Designing a nanobody against a Bacillales helix-turn-helix transcriptional regulator

The surface that the nanobody covers on this helix-turn-helix transcriptional regulator from Bacillales is made of short stretches of helix and the loops beside them.

Target sequence: MKLNEWLLNYRKDSGLTQQEVADKAGMARTTYSSIEQGRRKPSVAKAMRIASLLGFKWTLFFDEKLRDSSHCFEDKKVKT

Starting nanobody: QVQLVESGGGLVQPRGSLRLSCAASGFTLEGTVNSWYRQAPGKEREMVSTIIDLLGYINYSDSVKGRFTISRDNAKNTVYLHMNSLKPEDTAVYYCNARSAFIDPWGQGTQVTVSS

Predicted starting complex, target first:
Amino acid sequence: MKLNEWLLNYRKDSGLTQQEVADKAGMARTTYSSIEQGRRKPSVAKAMRIASLLGFKWTLFFDEKLRDSSHCFEDKKVKT
Amino acid sequence: QVQLVESGGGLVQPRGSLRLSCAASGFTLEGTVNSWYRQAPGKEREMVSTIIDLLGYINYSDSVKGRFTISRDNAKNTVYLHMNSLKPEDTAVYYCNARSAFIDPWGQGTQVTVSS
């Protein structure tokens, strides 16, 4: 299973542990860990709770193209 | 019309202080995750400080801990970065970000330069 580095980075920027995210998002730590490691996709409800907590678009869990375009460190490559 | 407008950057002497401001319009900062990031020439953008309003959590990068303070004034819909004991290595463009499950606006950035 592929590690969800984008999710790991959002959690690291927040300063939260996996346990803290799990507690606040209403799930077991092992469930959250499996989601972050890419072993399990969250339900839409879990996705929205994690996304609201860490501050990213919940659809990032389900669309690889959106994940690439929604990374929080996008530089200013496209200028008008 | 979701917008963030940064201000307060400038040139400052070492060990000086600055306060950066980030005023939001078109949405309420309360309830979002608010961060300051910075990018120095030739370096990757890095997180400086983050507030998670729903948890009352504040995180600082190790490089700024004890020197910088993030705060938010909900009445003014504005987040601040109070920078003290500034060093030349703090020289960077500082960016404000507010994000939720649905939006992720960024400011244009404000330059902070700490002279030697």

On the target, Y10, K12, D13, S14, K24, S52, L53 and L54 lie in helices, and G15, L16, G55, F56 and K57 in loops. Numbering is sequential along each chain and follows no antibody scheme. All structures and changes in binding are computed, and none has been checked by experiment. Each mutant is made from the template, meaning the best design so far.

1. R99→T + S100→D changes two CDR3 residues of the starting nanobody, which has no reliable placement on the target and hence no assignable contacts. The pair is predicted to be harmful. The mutant cannot be placed either, so no contact explains the result, and the template stays.

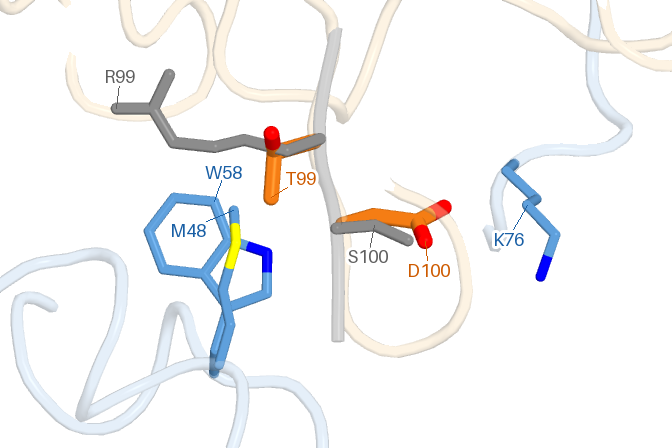
R99→T + S100→D near target M48, W58 and K76, with the old binder overlaid on the new pose, old side chains in gray, new ones in orange and target residues in blue. Here and below, any dashes link polar atoms that lie close in one sampled model; only those that persist from model to model count as bonds in the text.

2. Y57→T + D104→L shrinks a CDR2 aromatic and removes a CDR3 charge, again with no known starting contacts. This is predicted to stabilize the complex, and the mutant becomes the template. The binder now has a defined position, with T57 grazing target K24 and L104 lacking a lasting partner. Either substitution could be responsible.

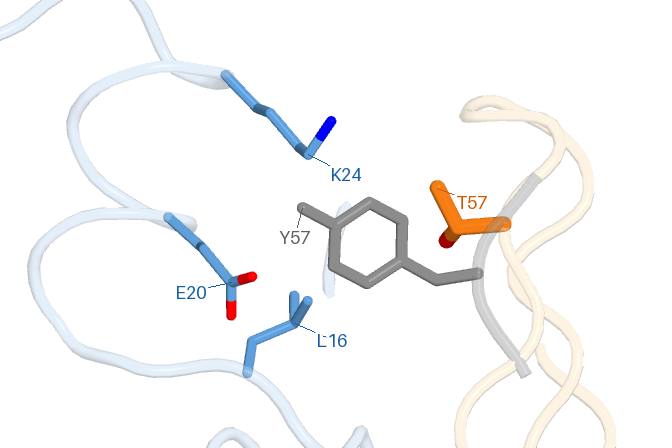
Y57→T beside target L16, E20 and K24.

3. S100→D + A101→P alters CDR3 where S100 forms a backbone-to-backbone hydrogen bond with target G55, and A101 brushes target F56 and K57. The change is computed to be unfavorable and is dropped. The binder's placement becomes uncertain. Proline may restrict the loop's shape, or aspartate may suit this spot poorly.

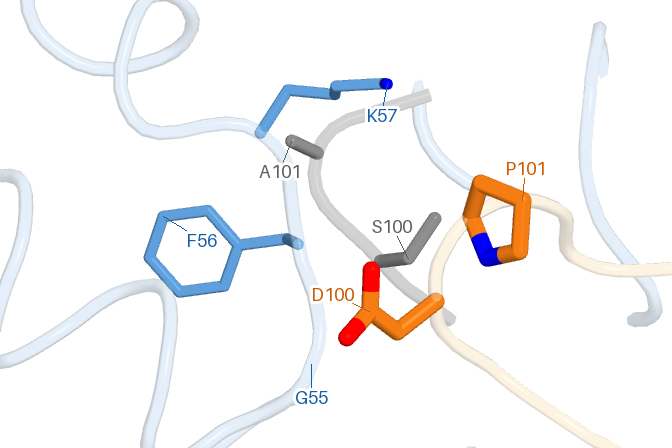
S100→D + A101→P beside target G55, F56 and K57.

4. A101→Q lengthens the side chain that lightly touches target F56 and K57. It is predicted to be harmless but no better, so alanine stays. Glutamine makes the same glancing contacts, suggesting that there is room here but little to gain.

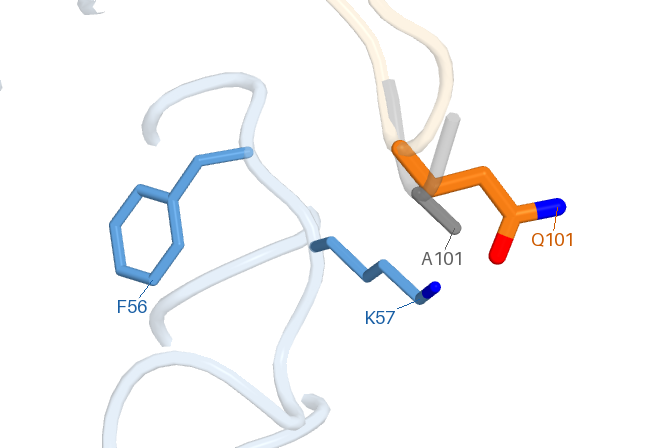
A101→Q beside target F56 and K57.

5. R99→D reverses the charge of a CDR3 residue that rests against target Y10 and G55 and hydrogen-bonds to target S14 and the backbone of target L54. It is predicted to diminish binding greatly and is discarded. No dependable binding mode remains. Arginine probably matters for its reach and its hydrogen-bond donors, both of which aspartate lacks.

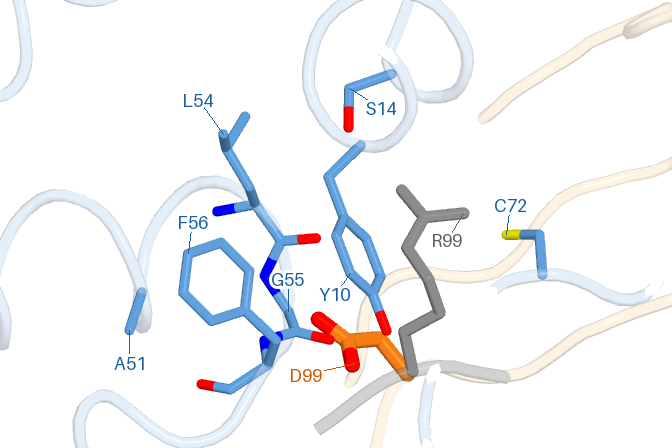
R99→D overlaid on the earlier pose, with target Y10, S14, L54 and G55.

6. S100→N + L104→N replaces the serine whose backbone bonds to target G55 and a leucine with no regular contact. The pair is predicted to be helpful and is carried forward. The binder shifts, leaving N100 brushing target G55 and F56, and N104 brushing target Y10. Binder V33 loses its packing against target G55, as does binder W106 against target K76. These contacts do not explain the gain, though polar amides may suit the edge of an interface.

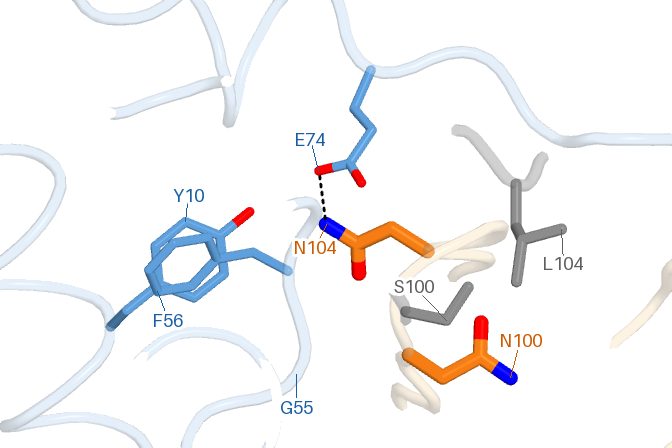
S100→N + L104→N beside target Y10, G55, F56 and E74.

7. L54→I + G56→N changes CDR2, where binder L54 leans on target S52 and binder G56 has no persistent partner. The mutant is predicted to boost binding and becomes the template. The binder moves again: I54 lies against target L53, binder N59 gains a hydrogen bond to the backbone of target G15, and N56 stays free. Pairing two hydrophobic side chains plausibly helps, but neither substitution is tested alone.

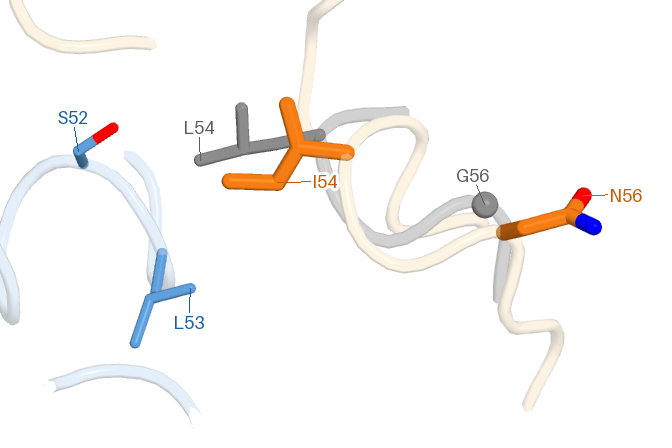
Binder L54→I + G56→N beside target S52 and L53.

8. V33→A + A101→T trims a CDR1 valine packed against target L54 and enlarges the alanine grazing target F56 and K57. This is predicted to destabilize the complex severely, and neither is kept. In a shifted pose, A33 has no stable contact and T101 meets target A51 and S52. Binder N59 and R99 find new contacts, but N59 loses its bond to the target S14 backbone, and binder T50 and I52 stop packing against target S14 and L16, respectively. The rearrangement apparently costs more than it returns.

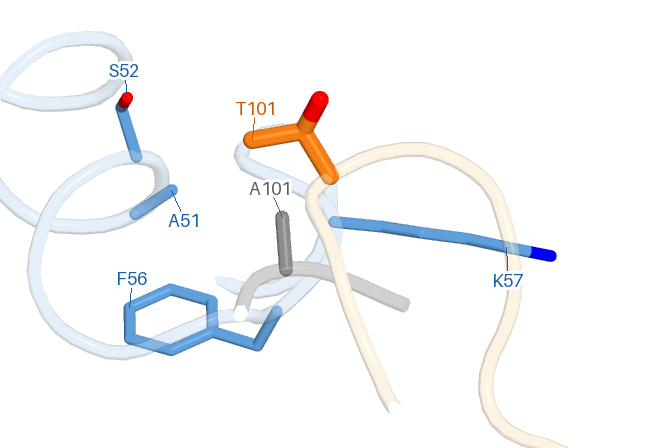
A101→T beside target A51, S52, F56 and K57.

9. L55→D puts an acid in place of a CDR2 leucine that lies against target L16, K24 and L53. The substitution is computed to be favorable and enters the template. D55 forms a salt bridge with target K24. That pairing may outweigh two losses: the packing of binder I52 against target L16, and the bond from binder N59 to the target G15 backbone.

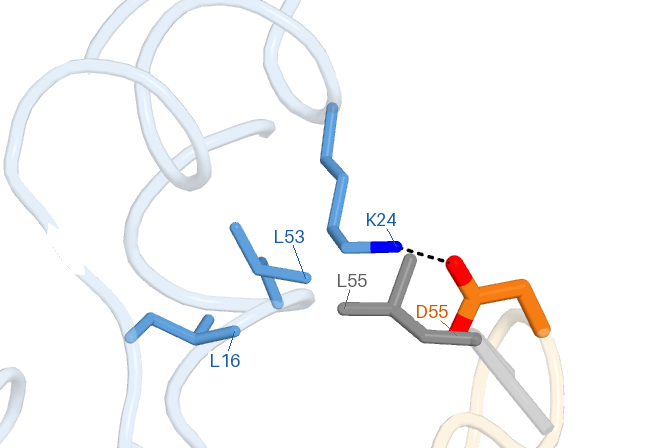
L55→D beside target L16, K24 and L53.

10. F102→Y + I103→L makes conservative changes at two CDR3 positions without sustained target contact. The pair is predicted to diminish binding and is set aside. Neither new residue engages the target. Elsewhere, binder I52 trades target S14 for L16 and L53, and binder D55 adds packing against target K24. The cause is unclear and may be an indirect effect on loop shape.

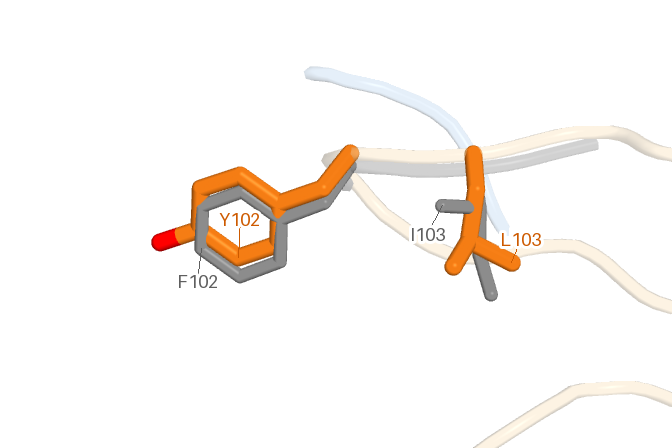
F102→Y + I103→L, with no target residue near enough to draw.

11. A101→Q + F102→Y replaces the alanine that skims target F56 and K57 and its unengaged neighbor. The result is computed to be neutral, so the template holds. Q101 settles against target F56, while Y102 still has no partner. Tolerance of tyrosine here suggests that I103→L was the costly half of mutant 10.

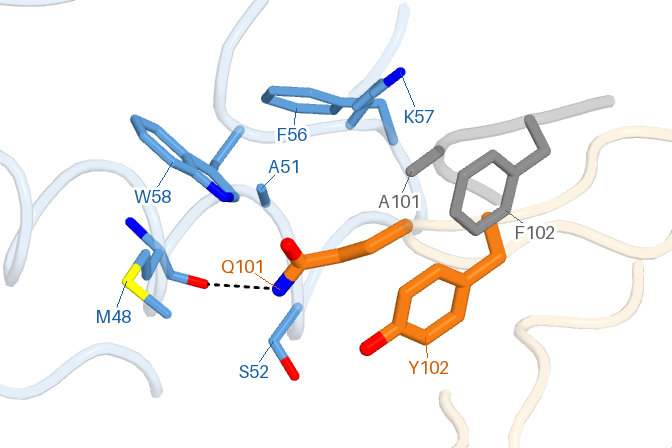
A101→Q + F102→Y near target S52, F56, K57 and W58.

12. T50→M + R99→E changes two hydrogen-bonding residues. T50 in CDR2 bonds to the backbone of target D13 and sits against target S14, while R99 spans target Y10, S14, L54 and G55. The pair is predicted to be very harmful and is dropped. The binder can no longer be placed reliably. As in mutant 5, losing arginine may be enough, so methionine's own effect is unknown.

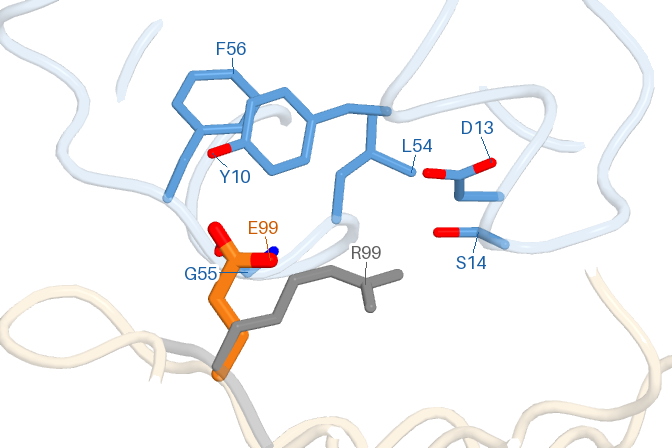
R99→E overlaid on the earlier pose, with target Y10, D13, S14, L54 and G55.

13. N100→F + N104→G replaces two asparagines in light contact with the target, the first with G55, F56 and K57 and the second with Y10. The mutant is computed to be strongly unfavorable and is not kept. It has no trustworthy pose. Such faint contacts hardly explain this, though phenylalanine may crowd the target or glycine may loosen CDR3.

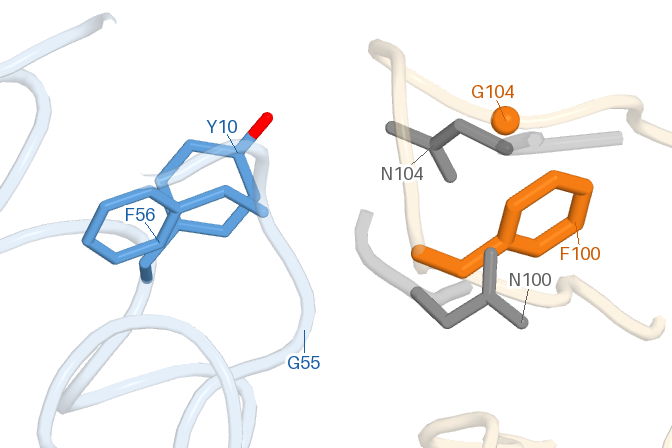
N100→F + N104→G beside target Y10, G55 and F56.

14. A101→Q returns alone on the present template, where alanine still grazes target F56 and K57. Predicted binding is essentially unchanged, and alanine stays. Glutamine packs against both residues, binder I52 regains target L16, and binder N59 regains its bond to the target G15 backbone. Added contacts evidently need not improve a design.

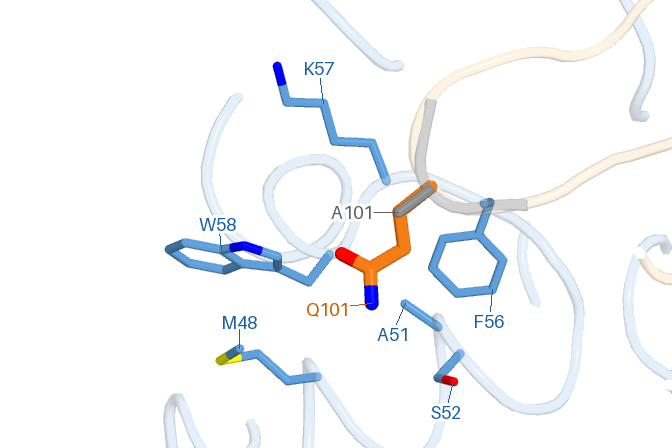
A101→Q with the old binder overlaid on the new pose, near target S52, F56, K57 and W58.

15. D55→I swaps the salt-bridge partner of target K24 for a hydrophobic residue. It is predicted to be harmless, with no gain, so aspartate remains. The binder shifts, and I55 rests on target K24 and L53. Binder I54 loses target L53, but binder V33, I52 and N59 gain contacts with target L54, L16 and G15, respectively. These may compensate for the salt bridge, although the contacts do not show why isoleucine matches aspartate when leucine does not.

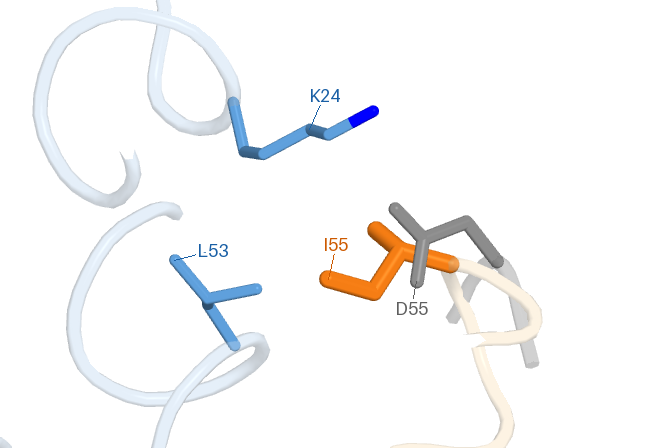
D55→I beside target K24 and L53.

16. N59→S + R99→G shortens a CDR2 residue that bonds to the target S14 backbone and lies against target G15, and removes the side chain spanning target Y10, S14, L54 and G55. This is predicted to destabilize the complex greatly, and the template stands. The binder again lacks a credible position. Loss of arginine is the likely cause, and serine's share cannot be separated.

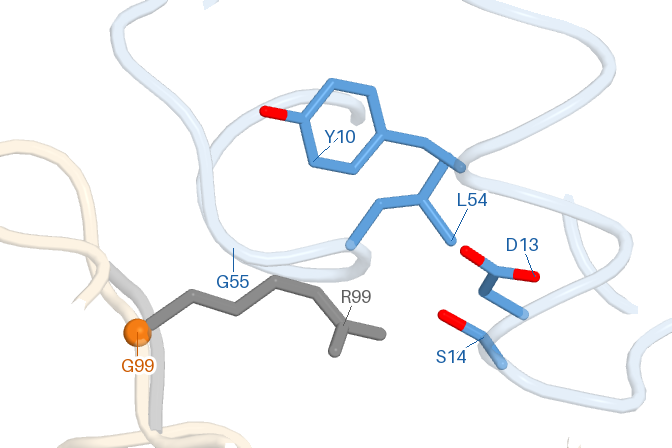
R99→G overlaid on the earlier pose, with target Y10, D13, S14, L54 and G55.

17. V33→I + D55→T enlarges a valine that now only skims target L53, L54 and G55, and removes the charge paired with target K24. The pair is predicted to diminish binding sharply and is discarded. The pose shifts, with I33 against target L54 and T55 against target K24. Mutant 15 tolerates losing the salt bridge, so extra bulk at 33 or poorer packing by threonine may be the problem.

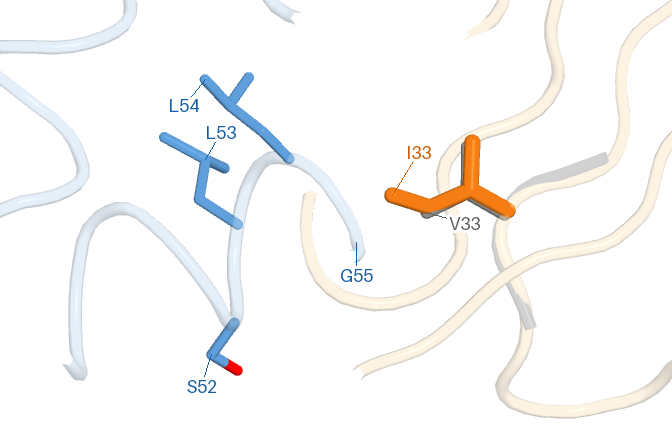
V33→I with the old binder overlaid on the new pose, beside target S52, L53, L54 and G55.

The best design is mutant 9, which has a confidently modelled interface and is predicted to bind far better than the starting nanobody. Relative to the start, it carries L54→I + L55→D + G56→N + Y57→T + S100→N + D104→N.

Final sequence: QVQLVESGGGLVQPRGSLRLSCAASGFTLEGTVNSWYRQAPGKEREMVSTIIDIDNTINYSDSVKGRFTISRDNAKNTVYLHMNSLKPEDTAVYYCNARNAFINPWGQGTQVTVSS

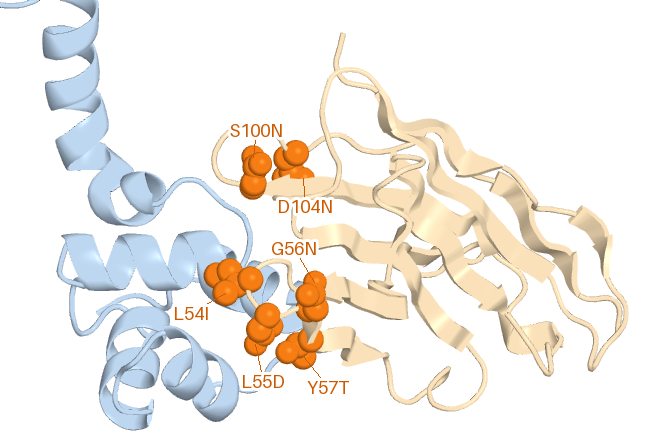
The whole final complex, with the target in pale blue, the binder in pale orange and side chains that differ from the start as orange spheres.

Against this target, the predictions most clearly favor arginine at binder position 99, where its length and hydrogen-bond donors serve target Y10, S14, L54 and G55 together. Every mutant that replaces it fares worse.

CDR2 carries much of the remaining modelled interface. Binder T50 and N59, both compact and polar, bond to the backbones of target D13 and S14, respectively. Hydrophobic binder I52 covers target S14, and binder I54 covers target L53. Target K24 takes a hydrogen bond from binder T57 and a salt bridge from binder D55, although isoleucine at 55 does about as well. From the binder's framework, Y37 and M47 pack against target D13, and Y37 also hydrogen-bonds to it.

At the binder's margins, the predictions favor keeping V33, I103 and the asparagines at 100 and 104, and they accept alanine or glutamine at 101. They argue against alanine or isoleucine at 33, threonine at 55, aspartate or phenylalanine at 100, proline or threonine at 101, leucine at 103 and glycine at 104, though each of these warnings rests on paired substitutions.